Biochemist: The target is a bacterial DUF2202 domain-containing protein, and the binder is a small helical protein. All structures and outcomes here are computed from modelled complexes, not measured.
Target sequence: MLEKLKQALEEALDDEYKARATYQLVLQKFGEIRPFVNIIQSEERHIQALFSLFQKYQIPIPIDTWKDRVEMPDSVLSACEAGVQAEIENGEMYERLLAMTEEYPDVQRVFLNLQRASQQNHLRAFQRCVQQSRDPEFPIRGRRGRRQHRGGRGCRRQHCC
Starting binder sequence: DAAAEQMAEFLEQLARFLAEGRSFSERQLRYLRQQADSYSPGLSPPRRRELRRRFRRLLRENGFDDFAQ
Take Q34S, in the binder's second helix. The model doesn't place Gln34 reliably against the target, so no old contacts can be named. What happens to binding if we go with Q34S?

Structural biologist: It is predicted to get weaker, so the starting design remains the running best. Ser34 isn't reliably placed either, so the contacts don't explain the drop. Serine is shorter than glutamine and has less reach, but that is only a general difference.

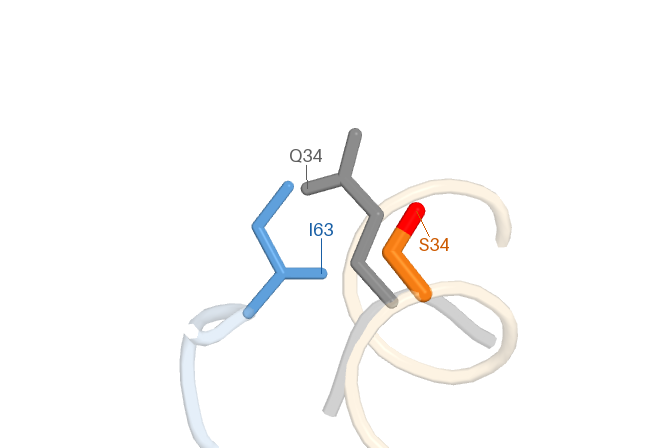
Close-up of Q34S, with the old binder laid onto the new pose: old side chain gray, new one orange, and the target's Ile63 blue. Throughout, dashed lines are the polar contacts of just the one model drawn; the text counts only contacts that most of the models share.

Biochemist: Next, a double mutant: F17Y in helix 1 with Y31N in helix 2. Neither old residue has a dependable position at the interface. Does F17Y with Y31N confer improved recognition of the target?

Structural biologist: Yes, predicted recognition improves by a wide margin, and both mutations carry forward. Tyr17 now packs against the target's Ile63 and Thr65. Asn31 lies against the target's Arg20 and hydrogen-bonds to its Gln24. A likely reason is that the smaller, polar asparagine suits this polar patch, but the mutations came together, so neither can take the credit alone.

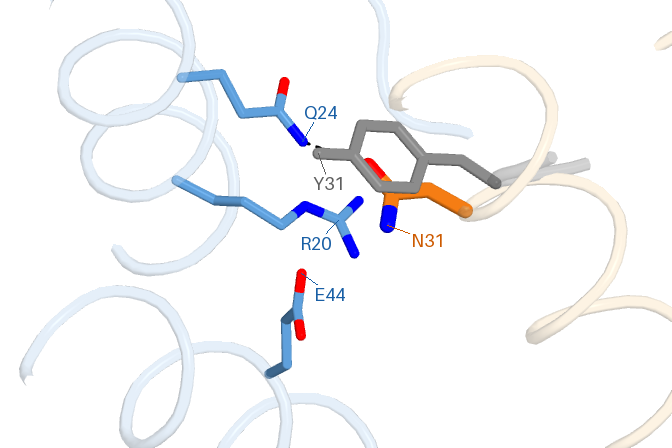
Close-up of Y31N beside the target's Arg20, Gln24 and Glu44.

Biochemist: Now S38A, in helix 2. Ser38 hydrogen-bonds to the target's Gln55 through both its side chain and its own backbone. Is the S38A variant a stronger or weaker binder than the running best?

Structural biologist: Weaker, by prediction, so Ser38 stays. Ala38 keeps the backbone hydrogen bond but has no hydroxyl to make the other one. The binder's Gln6 also loses its packing on Gln55. The missing side-chain hydrogen bond probably contributes.

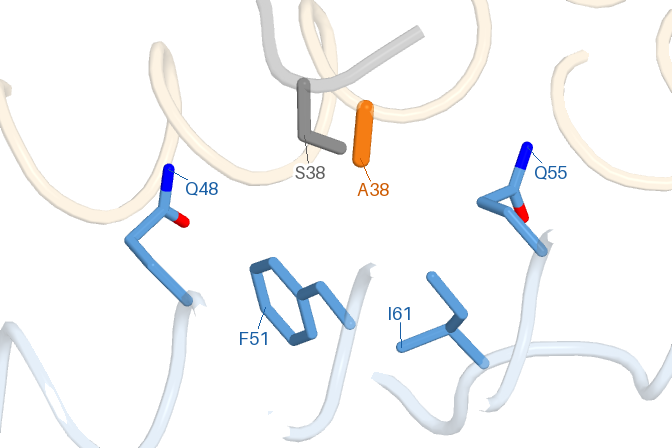
Close-up of S38A near the target's Gln48, Phe51, Gln55 and Ile61.

Biochemist: A triple mutant: Q13R and Y17Q in helix 1, plus Q35Y in helix 2. Gln13 packs on the target's Ile63, and its side chain hydrogen-bonds to the backbone of Ile61 and Ile63. Tyr17 packs on Ile63 and Thr65. Gln35 packs on Phe51 and hydrogen-bonds to the backbone of Ile61. I need a binder at least as good as the running best. Does this variant clear that bar?

Structural biologist: No, it falls far short in the predictions, and the running best is unchanged. The model no longer settles on a binding arrangement, so there are no new contacts to read. Y17Q removes an aromatic ring that was packing on the target, which may hurt, but the three mutations can't be separated.

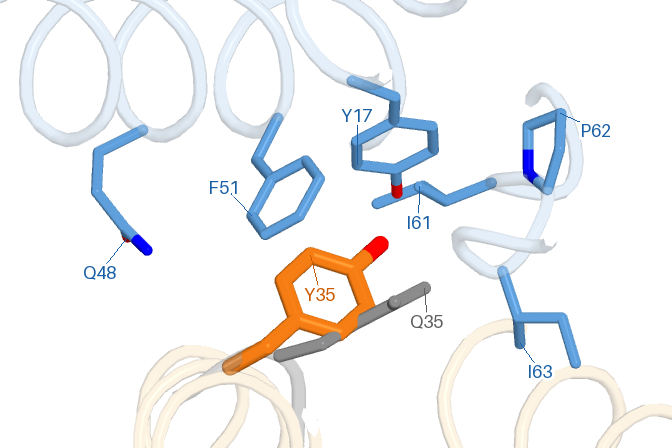
Close-up of Q35Y, laid onto the earlier design's pose, with the target's Tyr17, Gln48, Phe51, Ile61, Pro62 and Ile63.

Biochemist: Stay at position 35, but try Q35I alone. Gln35 still has its packing on the target's Phe51 and its hydrogen bond to the backbone of Ile61. Does Q35I favour binding or disfavour it?

Structural biologist: It favours it, by prediction, and Ile35 joins the running best. Ile35 packs on the target's Ile61, a greasy match that probably repays the lost hydrogen bond. The whole pose also shifts. Gln6 moves from Gln55 and the backbone of Ile59 to Pro60, and Ala2 leaves Gln58. In the loop between the helices, Ser23 gains a hydrogen bond to Lys67 and Phe24 packs on Ile63. The gain may therefore owe something to the new pose as well.

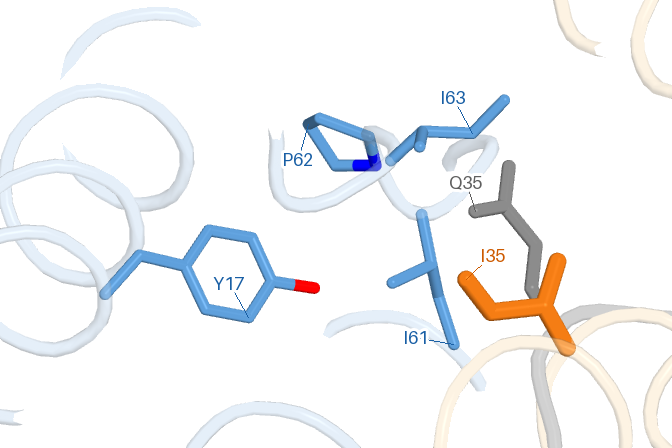
Close-up of Q35I, with the old binder laid onto the new pose, near the target's Tyr17, Ile61, Pro62 and Ile63.

Biochemist: Next come E9Q and F10Y in helix 1, with F24V in the loop. Glu9 has no lasting contact with the target, while Phe10 and Phe24 both pack on its Ile63. What happens to binding if we go with all three?

Structural biologist: It gets much weaker in the predictions, so none is kept. The modelled complex loses its definition, and no replacement contacts can be trusted. Both changes at phenylalanines alter side chains that packed on Ile63: one adds a polar hydroxyl, the other removes a ring. Either could plausibly hurt, but this mutant can't say which does.

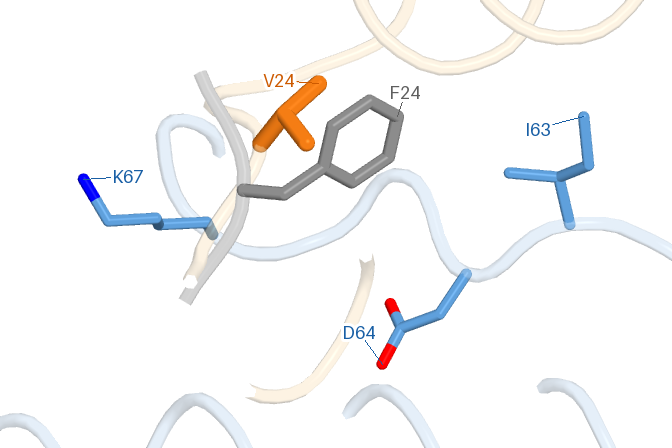
Close-up of F24V, laid onto the earlier design's pose, with the target's Ile63, Asp64 and Lys67.

Biochemist: Another helix 1 set: A2K, E9Q and L14V. Ala2 and Glu9 make no lasting contact with the target, and Leu14 only grazes Ile63. Does this combination confer improved recognition of the target?

Structural biologist: Yes, predicted recognition improves, and all three mutations carry forward. Lys2 reaches the backbone of the target's Gln58 with a side-chain hydrogen bond. Gln9 still touches nothing lasting, and Val14 grazes Ile63 as leucine did. Elsewhere, the binder's Arg22 gains a salt bridge with Asp68, while Phe24 loosens from Ile63. Lysine's longer, polar side chain offers a plausible reason, though the three mutations aren't separated.

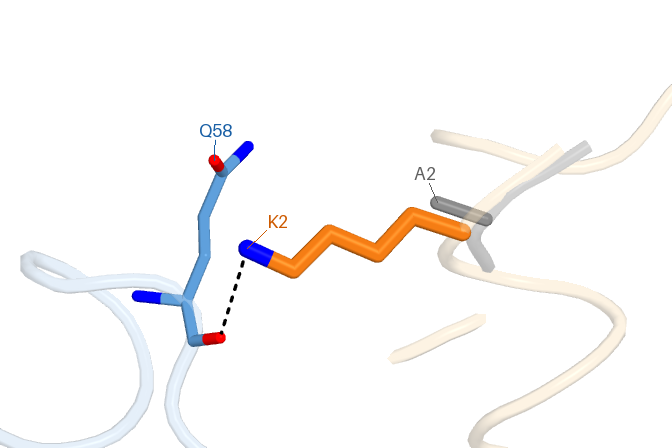
Close-up of A2K beside the target's Gln58.

Biochemist: Then F24V by itself. Phe24, in the loop, now has only light contact with the target's Ile63, Asp64 and Lys67. Is the F24V variant a stronger or weaker binder than the running best?

Structural biologist: Much weaker, by prediction, so Phe24 stays. The model loses confidence in how the binder sits, leaving no contacts to assign to Val24. Valine is smaller and has no aromatic ring, which may matter here. Still, Phe24's light contacts don't account for so large a drop.

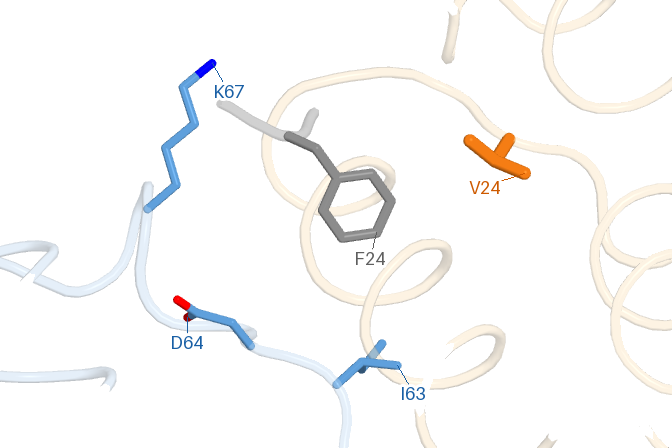
Close-up of F24V, laid onto the earlier design's pose, with the target's Ile63, Asp64 and Lys67.

Biochemist: Now R22P in the loop with S38A in helix 2. Arg22 packs on and forms a salt bridge with the target's Asp68, and its side chain hydrogen-bonds to the backbone of Thr65, though the like-charged Arg69 is close. Ser38 packs on Gln55. Does this double mutant at least match the running best?

Structural biologist: No, it falls far short in the predictions, and both old residues remain. Neither Pro22 nor Ala38 can be placed with confidence. Proline has no charge to pair with Asp68, a likely part of the problem, but S38A came along too.

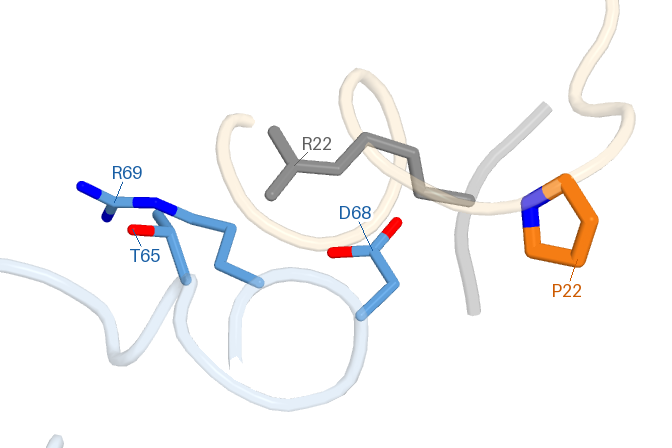
Close-up of R22P, laid onto the earlier design's pose, with the target's Thr65, Asp68 and Arg69.

Biochemist: In helix 2, consider N31Q with L32F. Asn31 hydrogen-bonds to the target's Arg20 and packs on Phe51, while Leu32 packs on Ile63. Does the pair favour binding or disfavour it?

Structural biologist: It strongly disfavours it, by prediction, and the running best holds. No dependable interface remains for either new residue. Both side chains are larger than the ones they replace, so crowding is a reasonable guess, with no way to tell which matters more.

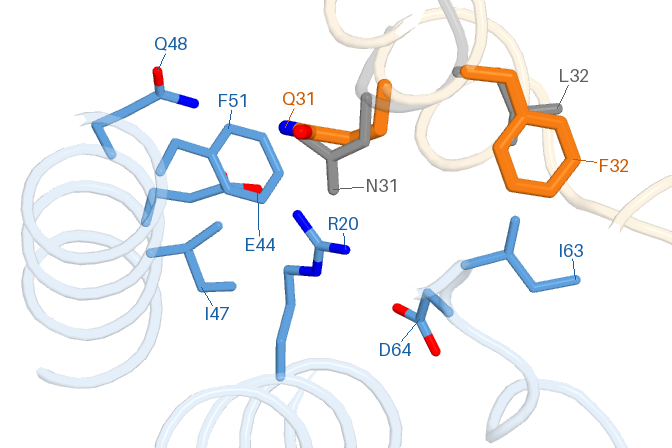
Close-up of N31Q and L32F among the target's Arg20, Glu44, Ile47, Gln48, Phe51, Ile63 and Asp64.

Biochemist: Try Q6L in helix 1, S25D in the loop and Q34S in helix 2. Gln6 packs on the target's Pro60 and hydrogen-bonds to the backbone of Gln58. Ser25 lightly touches Gln24 and Lys67. Gln34 hydrogen-bonds to Gln48 and packs on Phe51. What happens to binding with all three?

Structural biologist: Nothing much; it is predicted to be roughly unchanged, so the running best is kept as it was. Leu6 packs on Gln58 and Pro60 without the hydrogen bond, Asp25 packs on Lys67, and Ser34 keeps Phe51 but loses Gln48. Gln13 and Phe24 gain contact with Ile63, while Arg27 loses packing on Glu44 and Gln28 its hydrogen bond to Asp64. Gains and losses probably offset each other.

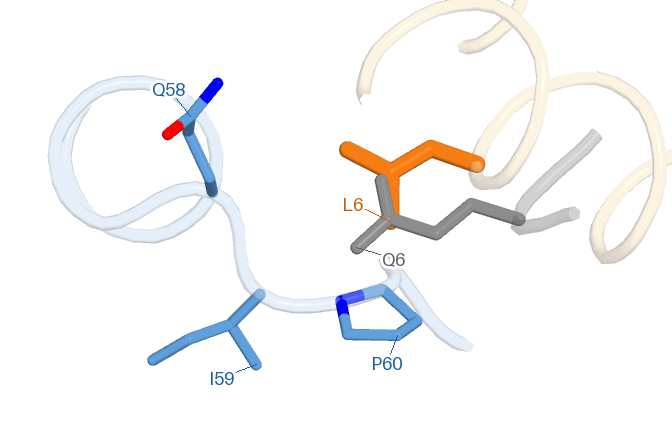
Close-up of Q6L near the target's Gln58, Ile59 and Pro60.

Biochemist: Next, F10Y and A19S in helix 1 with G21Q in the loop. Phe10 packs on the target's Ile63; Ala19 and Gly21 make no lasting contact. Does this set confer improved recognition of the target?

Structural biologist: No, predicted recognition worsens sharply, and none of the three is adopted. The binder has no well-defined seat on the target in this model. Tyrosine's added hydroxyl may fit poorly against greasy Ile63, but changes at the two non-contacting positions could also contribute.

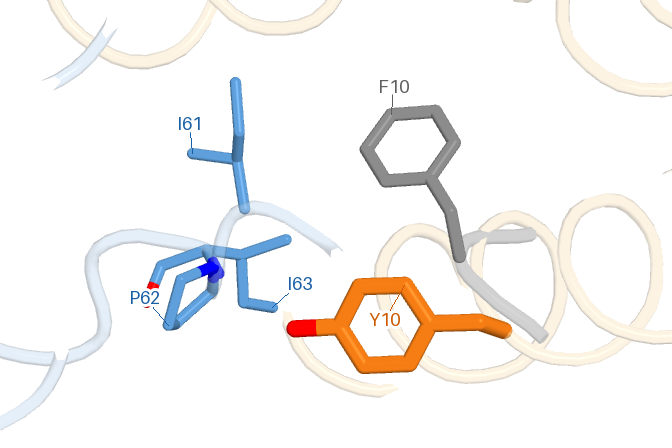
Close-up of F10Y, laid onto the earlier design's pose, with the target's Ile61, Pro62 and Ile63.

Biochemist: Then Q13R in helix 1, F24V in the loop and F67D near the binder's C-terminus. Gln13 grazes the target's Ile63, Phe24 lightly touches Ile63, Asp64 and Lys67, and Phe67 has no lasting contact. Is this variant a stronger or weaker binder than the running best?

Structural biologist: Much weaker, by prediction, so the running best is unchanged. Again, the new side chains have no trustworthy positions. F24V alone was already predicted to be very damaging, so it may suffice to explain this result. The separate effects of Q13R and F67D stay unknown.

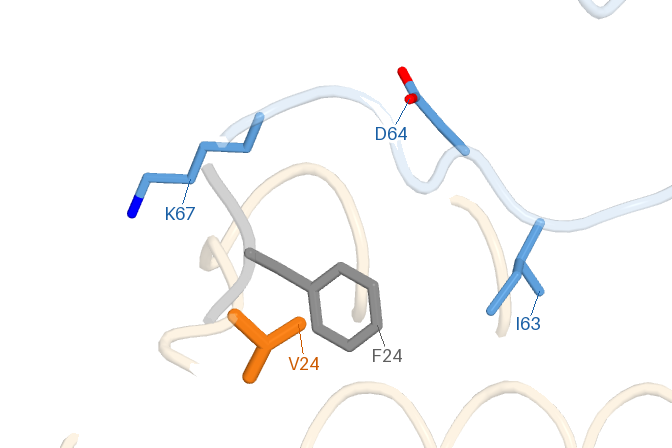
Close-up of F24V, laid onto the earlier design's pose, with the target's Ile63, Asp64 and Lys67.

Biochemist: What about P41R, near the end of helix 2? Pro41 makes no lasting contact with the target. Does the P41R variant clear the bar set by the running best?

Structural biologist: No, it falls well short in the predictions, and Pro41 stays. Arg41 makes only a slight contact with the target's Gln48, while the binder's Arg22 loses its salt bridge with Asp68. That loss may contribute, but the contacts don't fully explain so large a fall.

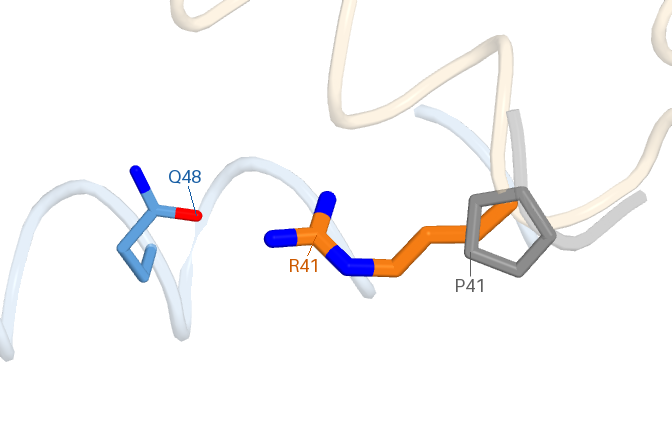
Close-up of P41R, with the old binder laid onto the new pose, beside the target's Gln48.

Biochemist: Now V14P in helix 1, R22N in the loop and L32I in helix 2. Val14 grazes the target's Ile63 and Leu32 packs on it. Arg22 has its salt bridge with Asp68 and its hydrogen bond to the backbone of Thr65. Does this combination favour binding or disfavour it?

Structural biologist: It strongly disfavours it, by prediction, and all three old residues stay. The modelled interface can't be read reliably. Proline tends to disrupt a helix, and asparagine lacks the charge for a salt bridge, so there are two plausible causes and no way to choose between them.

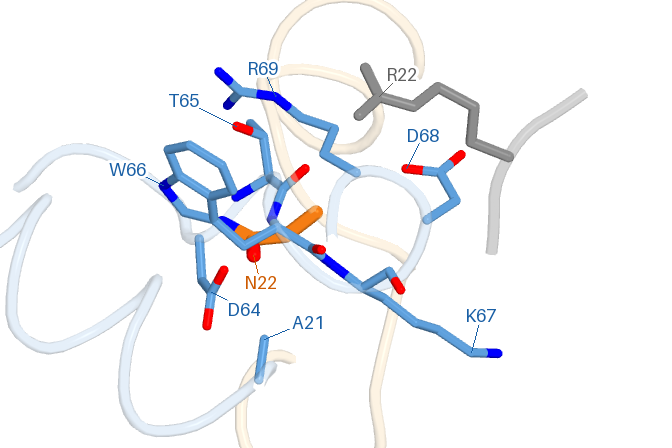
Close-up of R22N, laid onto the earlier design's pose, with the target's Ala21, Asp64, Thr65, Trp66, Lys67, Asp68 and Arg69.

Biochemist: Back to helix 2 with S38P alone. Ser38 packs on the target's Gln55. What happens to binding if we go with S38P?

Structural biologist: It gets far weaker in the predictions, so Ser38 is retained. Pro38 has no reliable placement at the interface. Proline fits poorly within most helices, so a disturbed helix is a likely reason.

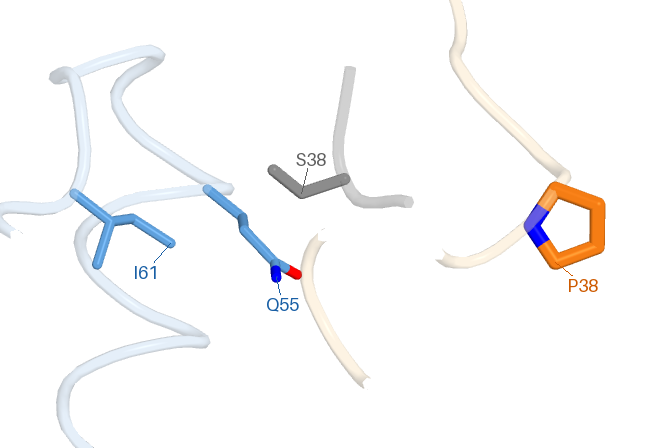
Close-up of S38P, laid onto the earlier design's pose, with the target's Gln55 and Ile61.

Biochemist: Consider S25A in the loop with Q28F and I35V in helix 2. Ser25 lightly touches the target's Gln24 and Lys67. Gln28 packs on Asp64 and hydrogen-bonds to its side chain and backbone. Ile35 packs on Phe51 and Ile61. Does this triple mutant confer improved recognition?

Structural biologist: No, predicted recognition worsens greatly, and the running best stands. None of the replacements has a confident position. Phenylalanine can't replace the side-chain hydrogen bonds of Gln28, which probably hurts, though the other two mutations may share the blame.

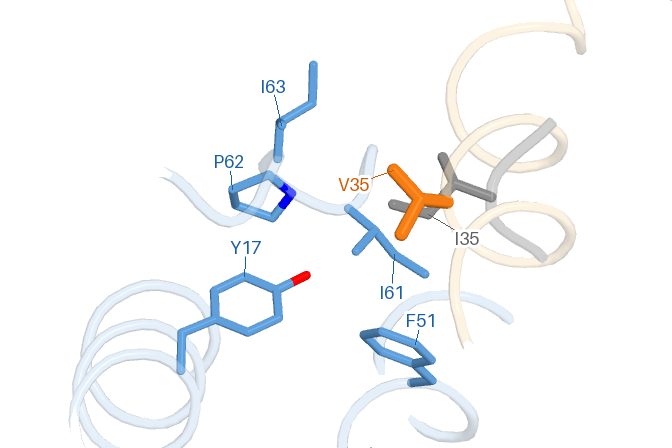
Close-up of I35V near the target's Tyr17, Phe51, Ile61, Pro62 and Ile63.

Biochemist: And K2I in helix 1, F24L in the loop and Q28N in helix 2? Lys2 hydrogen-bonds to the backbone of the target's Gln58, Phe24 lightly touches Ile63, Asp64 and Lys67, and Gln28 has its packing and hydrogen bonds at Asp64. Is this variant a stronger or weaker binder than the running best?

Structural biologist: Much weaker, by prediction, and none of the three is kept. The model offers no settled contacts for them. Isoleucine can't make lysine's hydrogen bond, leucine lacks an aromatic ring, and asparagine is shorter than glutamine. Any of these could matter.

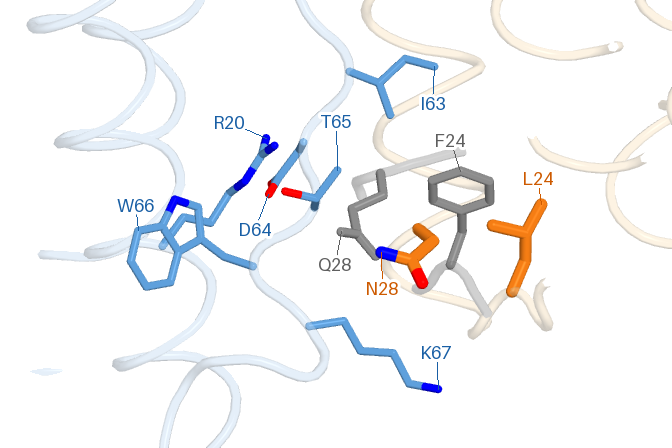
Close-up of Q28N and F24L with the target's Arg20, Ile63, Asp64, Thr65, Trp66 and Lys67.

Biochemist: So which design is the overall best, and what does this target want from a binder?

Structural biologist: The best is the design carrying A2K, E9Q, L14V, F17Y, Y31N and Q35I, predicted to be far better than the start.
Final binder sequence: DKAAEQMAQFLEQVARYLAEGRSFSERQLRNLRQIADSYSPGLSPPRRRELRRRFRRLLRENGFDDFAQ

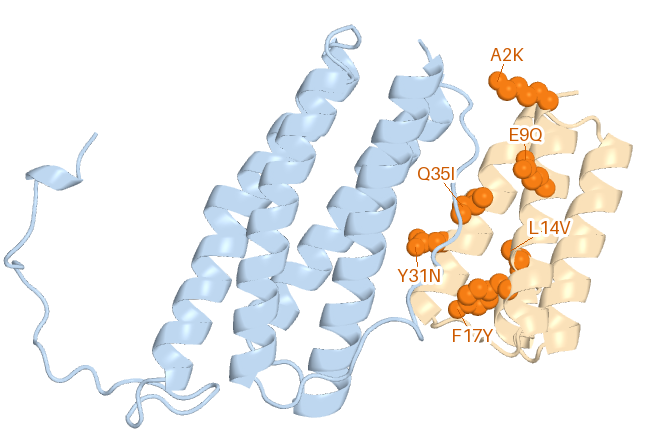
The whole final complex, with the target pale blue, the binder pale orange, and the side chains that differ from the start shown as orange spheres.

Biochemist: Which positions carry the interface, and what should I avoid?

Structural biologist: The predictions favour greasy side chains around the target's Ile61 and Ile63. Phe10, Tyr17 and Leu32 pack on Ile63, while Ile35 packs on Ile61 and Phe51. Q35I is the clearest gain, since it was tried alone. Keep Phe24 too: F24V alone is very damaging, even though its contacts are slight.

Around that core, the predictions favour polar and charged partners. Lys2 and Gln6 reach the backbone of Gln58, Arg22 pairs with Asp68, Ser23 bonds to Lys67, and Gln28 bonds to Asp64. Arg27 pairs with Glu44, Asn31 bonds to Arg20, and Gln34 bonds to Gln48. Gln6 and Gln34 may tolerate change, since Q6L and Q34S came out about even alongside S25D, although Q34S alone weakened the starting design.

Keep Ser38, which sits against Gln55: alanine is predicted to be worse and proline far worse. Keep Pro41 as well, though its contacts don't say why. Be wary of removing Arg22's charge, replacing Gln28, or enlarging Asn31 and Leu32. Those warnings come from combined mutations, so each deserves testing alone.